# Mutating a nanobody against a FeoA-like protein

The target is a ferrous iron transporter FeoA-like domain-containing protein from Thermodesulfobacteriota.

Target sequence: MENTHHQHLPPAFPLAMATEGESVRIVSLRQGRKIQEKLLSMGIKVNDKIEVIHRQGKGAILIAKGSNRYAFGGGMALKIEVTREN

Starting nanobody, numbered sequentially rather than by an antibody scheme: DVQLVESGGGLVQPGGSLRLSCAASGRSIFSNVNGWFRQAPGKAREFVVAILNFGGRVDAVSLEGRFTISRDNAKNTVYLQINSLRPEDTAVYYCASAEPSFAVNIFNPEDYKYWGQGTLVTVSS

Predicted structure:
Amino acid sequence: MENTHHQHLPPAFPLAMATEGESVRIVSLRQGRKIQEKLLSMGIKVNDKIEVIHRQGKGAILIAKGSNRYAFGGGMALKIEVTREN
Amino acid sequence: DVQLVESGGGLVQPGGSLRLSCAASGRSIFSNVNGWFRQAPGKAREFVVAILNFGGRVDAVSLEGRFTISRDNAKNTVYLQINSLRPEDTAVYYCASAEPSFAVNIFNPEDYKYWGQGTLVTVSS
């Protein structure tokens, strides 16, 4: 049962702003259809749980999804929206 | 528009070490994901190690840290140091590079756009 009384639906924010070690859930791929289809073919989709492994500043980010590791360029990471996953 | 050329392969004894080089030309690969793969006879090409443009590194866990990637951006060159060589390390070693404008699955060779021709490493005694 989802408890509708929790008042802290996490706000969406860019993947590029996530902190190393943080677990996040993808809520939006703010990309054109061609790019979204590419990401899906690589195994990246909305509702995926991912962990931030490395980042440097507001640029490129390395994430884990299961046993896979994905590097996102800074532009891509700015357009992927996530929420915190605890 | 990027050409990659590996060098430094050869015959080595078990327990030895070898340093491979991957010289890039055409354009800088500094901002790319740069990696090494290998292919032993009769086996699929497998991921060895990669270095990201911000210095992050991803290693194949099964290789037990014996493989170290480094780079010299001024020379547009990536290196692979192979230590404690074993007969099962015998393979053709490939340098690969992926542009960072998309997501790159680090372990998936199909996500790397540029490839060298390979350099053979043979470990025998």

All structures and outcomes here are computed predictions, untested by experiment.

## F to Q at position 107

Changing F to Q at position 107, in the binder's CDR3 loop, is predicted to boost binding. The phenylalanine rests against target N68 and R69. Glutamine keeps the R69 contact and hydrogen-bonds to the backbone of target S67 and R69, which suggests that this edge suits an amide better than a ring. In CDR2, binder F54 also gains a backbone hydrogen bond to target H54 and contact with L62. The mutation is carried forward.

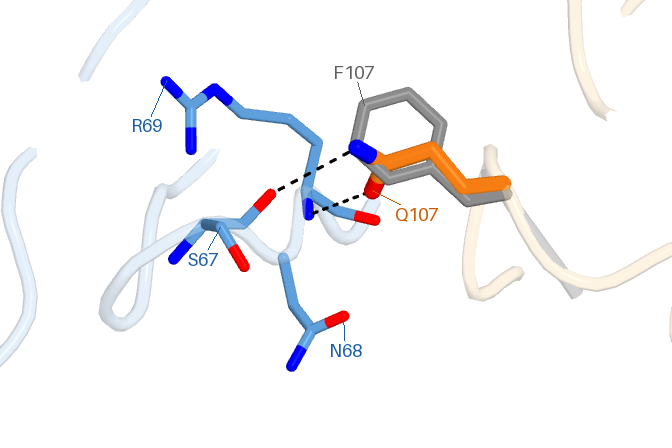
F to Q at position 107, with the old side chain gray, the new one orange, and target S67, N68 and R69 blue. Here and below, any dashes link polar atoms that lie close in one sampled model; the text counts only contacts that most of the models share.

## A to R at position 103

With A to R at position 103, in CDR3, the nanobody is far less likely to bind, by the model. Alanine sits against the hydrophobic target residues M42 and F72. The mutant cannot be placed reliably, so its contacts are unknown, but a long, charged side chain is plausibly hard to bury there. Alanine stays.

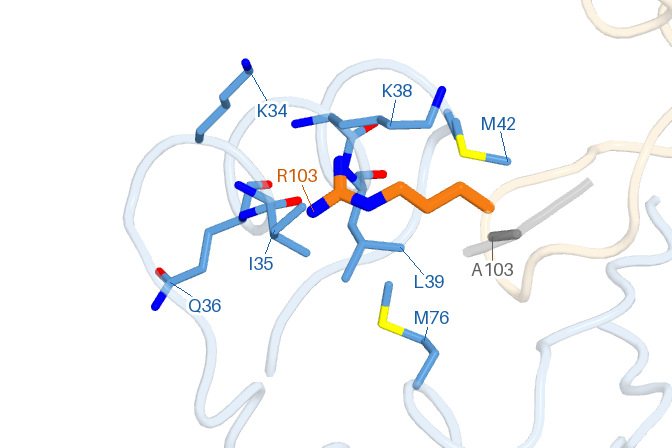
A to R at position 103, overlaid on the earlier design's pose near target I35, K38, L39, M42 and M76.

## G to I at position 55

Mutating G to I at position 55, in CDR2, reduces predicted binding. Glycine only grazes target H54, whereas isoleucine lies against both H54 and L62. Its neighbors appear to pay for this: binder L52 loses target L62, and binder F54 no longer packs against target H54. Even with a new hydrogen bond from binder N105 to target N68, the mutant is set aside.

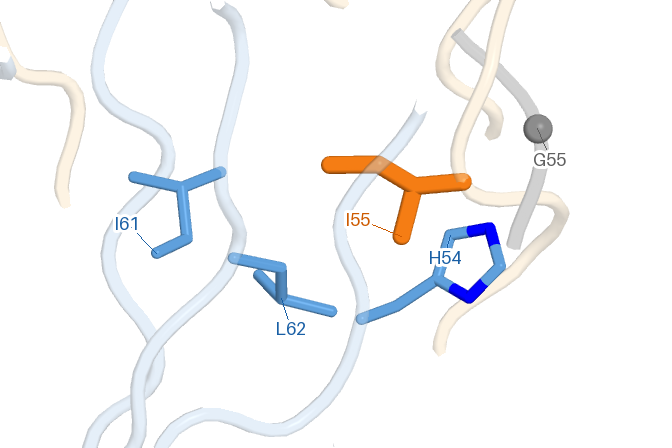
G to I at position 55, beside target H54, I61 and L62.

## G to N at position 55

A polar replacement, G to N at position 55, is predicted to diminish binding. Asparagine meets target Q56, while binder R57 gains a salt bridge to target E20 and a hydrogen bond to H54. In exchange, binder F54 loses its backbone hydrogen bond, and binder V58 leaves target L62 and R69. The new polar contacts seem worth less than those they replace, and the mutation is dropped.

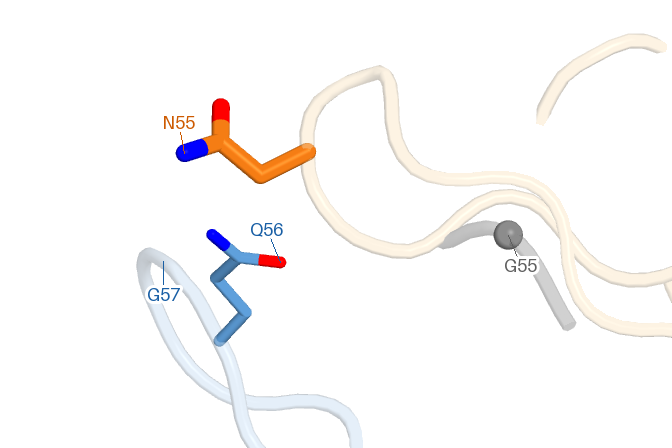
G to N at position 55 near target Q56 and G57, with the old binder overlaid on the new pose.

## G to D at position 55

Exchanging G to D at position 55 is predicted to destabilize the complex severely. Aspartate touches target Q56, with the same gains and losses as asparagine, so contacts alone do not explain the larger penalty. Stripping water from a charged group may contribute. With hydrophobic, polar and acidic replacements all faring worse, the loop probably relies on the small size or backbone freedom of glycine, which is retained.

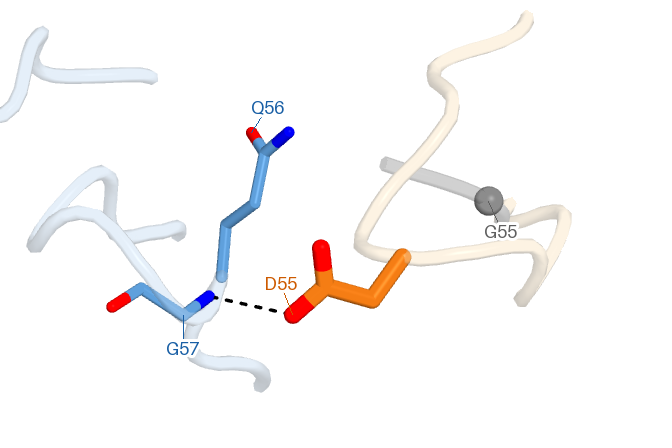
G to D at position 55 near target Q56 and G57, with the old binder superimposed on the new pose.

## F to G at position 102

Trimming F to G at position 102, in CDR3, leaves predicted binding about unchanged. The ring's contacts with the target's helical residues I35 and M76 disappear, but the backbone-to-backbone hydrogen bond with target G73 survives. The main chain may therefore matter more than the side chain here. The best design so far keeps phenylalanine.

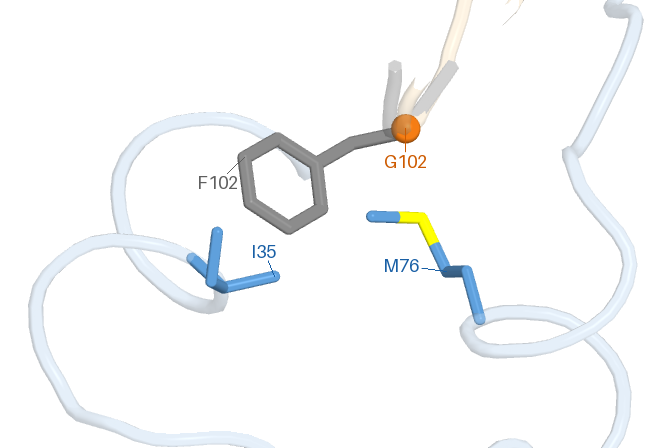
F to G at position 102, with target I35 and M76.

## F to Y at position 54

The mutant with F to Y at position 54, in CDR2, is predicted to bind more weakly. Phenylalanine nestles among target H54, R55, Q56, A60, I61 and L62. Tyrosine keeps only the packing against H54 and Q56, and binder V58 loses target L62. The added hydroxyl probably lacks room or a partner in this partly hydrophobic site, so phenylalanine remains.

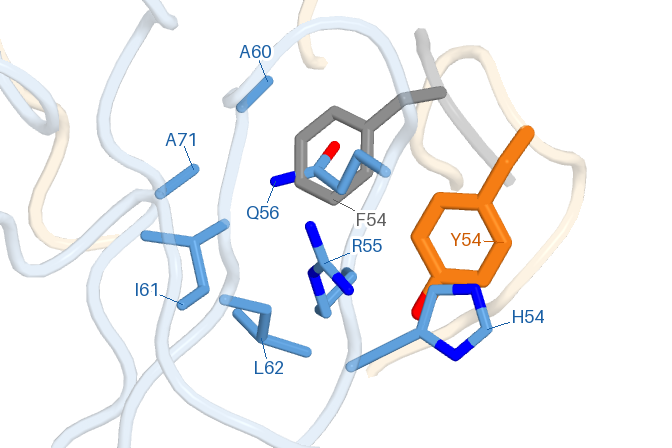
F to Y at position 54, among target H54, R55, Q56, A60, I61, L62 and A71.

## I to Y at position 106

After I to Y at position 106, in CDR3, predicted binding is sharply reduced. Isoleucine leans on target R69, and their backbones share a hydrogen bond. The mutant yields no trustworthy arrangement, so any explanation is tentative, but a bulky ring might keep the backbones from pairing. The mutation is discarded.

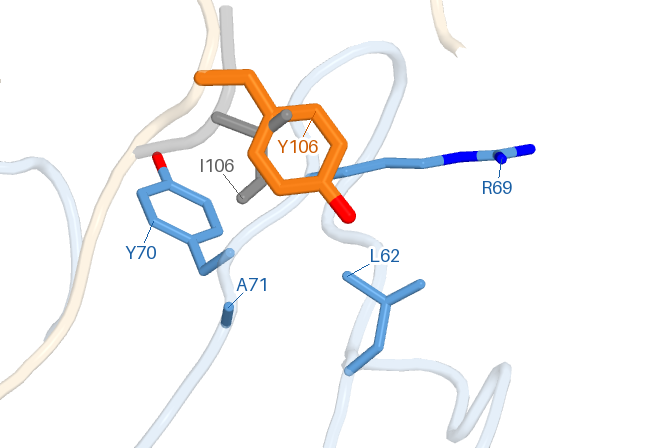
I to Y at position 106, near target L62, R69, Y70 and A71.

## N to Q at position 105

Lengthening N to Q at position 105, in CDR3, is predicted to stabilize the complex. Both amides lie against target Y70, so the local contacts offer no clear reason. Elsewhere, binder F102 reaches target K38, and binder F54 gains target A71 while losing its backbone hydrogen bond. The extra methylene may let the loops settle differently. This mutant becomes the best design so far.

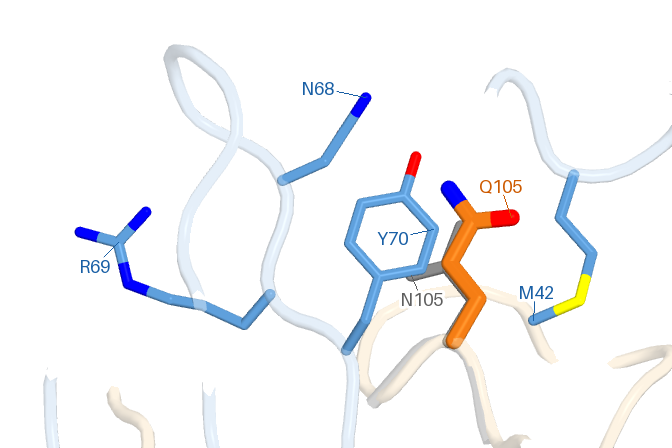
N to Q at position 105, with target M42, N68, R69 and Y70.

## V to F at position 58

Enlarging V to F at position 58, in CDR2, is predicted to diminish binding greatly. Valine touches target L62 and R69, but phenylalanine holds only R69. Binder F54 also loses target L62 and A71, although binder I106 picks up A71. The ring seems to pry CDR2 away from the hydrophobic patch around target L62. Valine is kept.

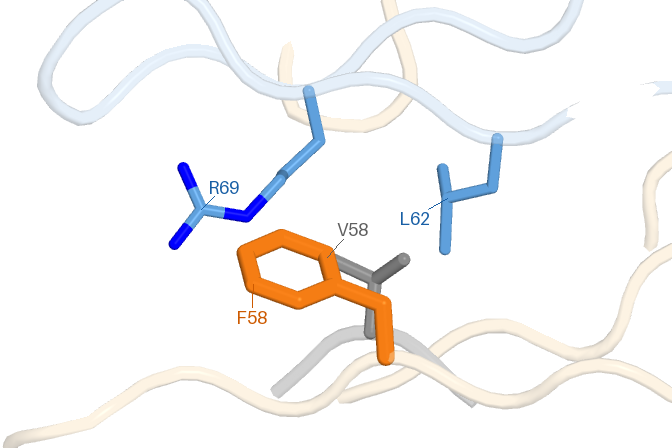
V to F at position 58, beside target L62 and R69.

## P to L at position 100

With P to L at position 100, in CDR3, the nanobody is predicted to bind more tightly. In the best design so far, proline has no consistent contact with the target. Leucine reaches target A71, F72 and G73, probably covering nonpolar surface that was unused. Binder F54 gives up target A71 but recovers R55 and the backbone hydrogen bond to H54. Leucine is carried forward along with both glutamines.

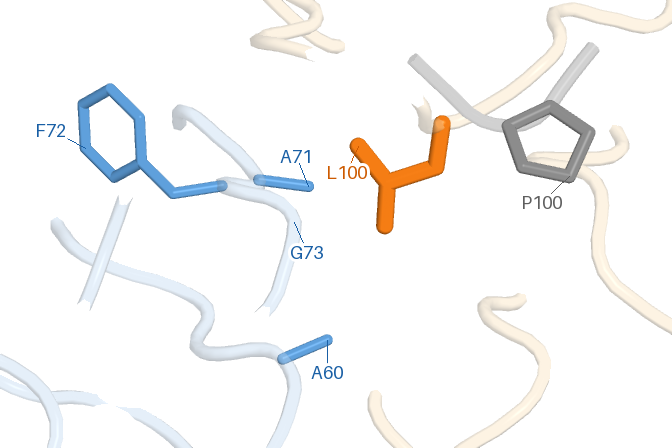
P to L at position 100, with target A60, A71, F72 and G73.

## G to N at position 56

Changing G to N at position 56, in CDR2, makes binding less likely, by the model. Glycine merely brushes target H54, while asparagine packs against it and hydrogen-bonds to it. Binder D111 also gains a salt bridge to target K38. However, binder F54 loses its backbone hydrogen bond and its contacts with target R55 and I61, which probably outweighs those gains. Glycine stays.

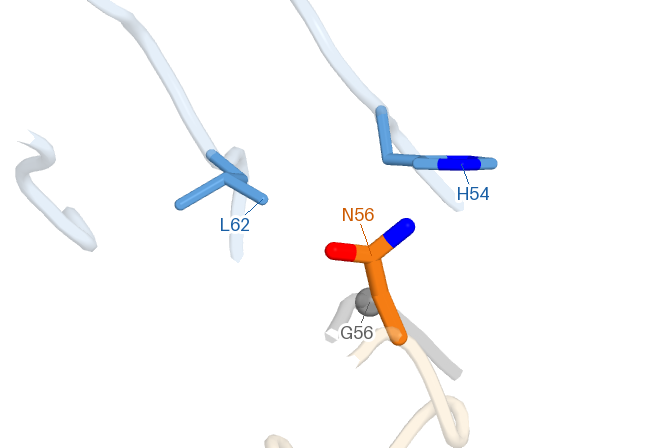
G to N at position 56, next to target H54 and L62.

## V to R at position 58

Introducing a charge, V to R at position 58, is predicted to destabilize the complex. Arginine trades valine's contacts with target L62 and R69 for a salt bridge to E20 and contact with H54. Binder V61 now touches target R69, but binder F54 loses its hydrogen bond and its hold on target R55 and I61. Both large replacements for valine give up target L62, suggesting that a compact side chain fits best. The mutation is not kept.

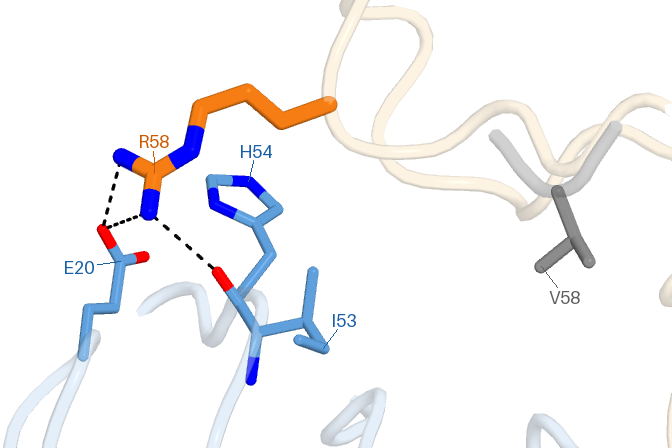
V to R at position 58 near target E20, I53 and H54, with the old binder overlaid on the new pose.

## F to D at position 54

For F to D at position 54, predicted binding is reduced. The ring spans target H54, R55, A60, I61 and L62, whereas aspartate touches only Q56. Binder L52 and N53 also engage target Q56, apparently without making up the loss. Together with the tyrosine mutant, this points to a preference for a wholly nonpolar ring, and phenylalanine is retained.

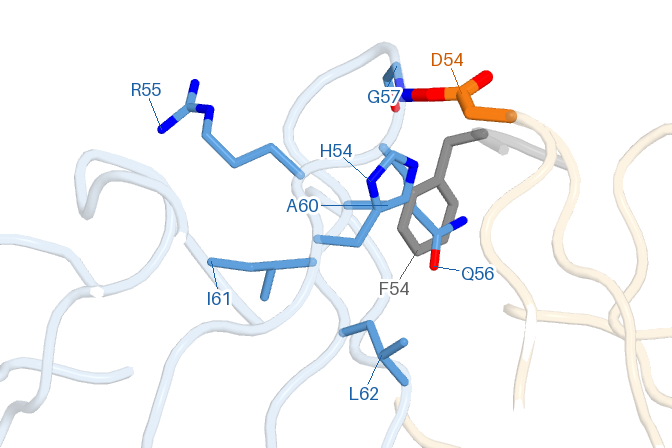
F to D at position 54, among target H54, R55, Q56, G57, A60, I61 and L62.

## F to E at position 102

Switching F to E at position 102 makes little difference to predicted binding. Like the ring, glutamate lies against target I35 and M76 and keeps the backbone hydrogen bond with G73. Since glycine is tolerated too, side-chain identity appears to count for little here. The best design so far stands.

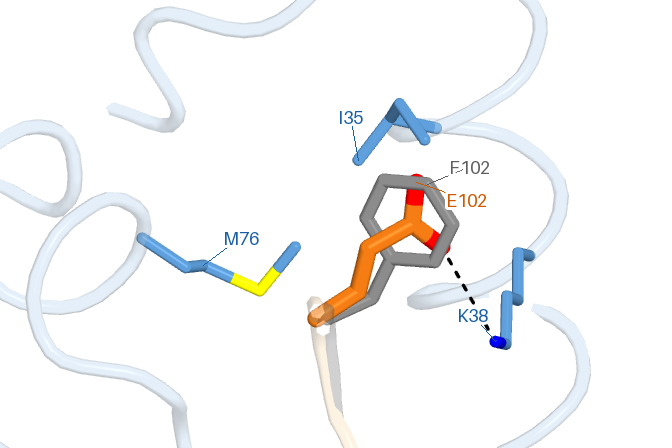
F to E at position 102, with target I35, K38 and M76.

## A to V at position 103

The mutant with A to V at position 103 is about as likely to bind as before, by the model. Valine keeps target M42 and F72 and adds L39, Y70 and M76. The site seems to accept a small hydrophobic group more readily than arginine, but the added contacts bring no evident benefit. Alanine remains.

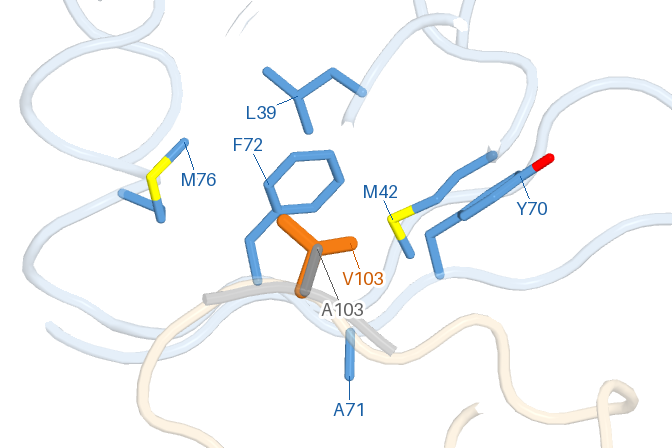
A to V at position 103, among target L39, M42, Y70, F72 and M76.

## I to V at position 106

Shortening I to V at position 106 leaves predicted binding essentially level. Both residues rest against target R69 and Y70 and pair with the backbone of R69. Isoleucine's extra carbon looks dispensable, but removing it offers no advantage, so isoleucine stays.

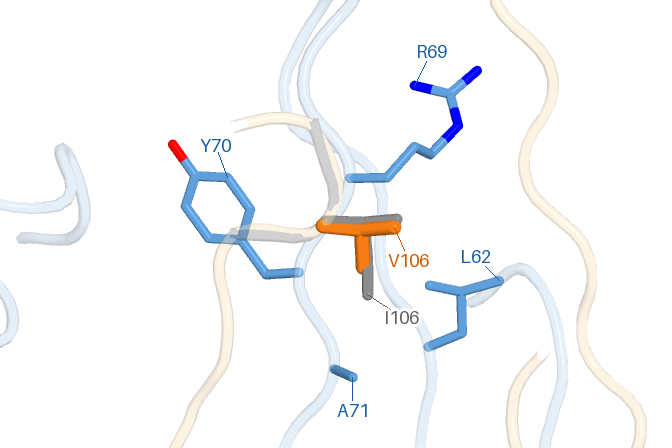
I to V at position 106, beside target L62, R69, Y70 and A71.

## The resulting design and what the target favors

The best design overall combines P to L at position 100, N to Q at position 105 and F to Q at position 107. By the model, it is far more likely to bind than the starting nanobody.

Final sequence: DVQLVESGGGLVQPGGSLRLSCAASGRSIFSNVNGWFRQAPGKAREFVVAILNFGGRVDAVSLEGRFTISRDNAKNTVYLQINSLRPEDTAVYYCASAELSFAVQIQNPEDYKYWGQGTLVTVSS

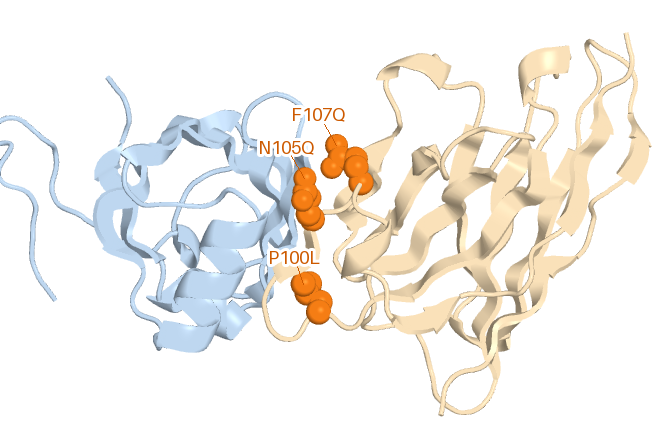
The final complex, with the target pale blue, the binder pale orange and the side chains that differ from the start as orange spheres.

The predictions favor a CDR3 that pairs its backbone with the target's, through binder positions 102, 104 and 106 opposite target G73, A71 and R69. Around that pairing, they favor leucine at 100 to cover target A71 and F72, glutamine at 105 against Y70, and glutamine at 107 to bond with the backbone of S67 and R69. Binder position 103 does best small and nonpolar, and 106 with a branched aliphatic residue, while 102 tolerates very different side chains.

In CDR2, the predictions favor phenylalanine at 54, compact valine at 58 joining binder L52 against target L62, and glycines at 55 and 56. They weigh most heavily against arginine at 103, aspartate at 55, and aromatic rings at 58 or 106. They also disfavor new hydrogen bonds or salt bridges that come at the expense of the packing around binder F54 and V58.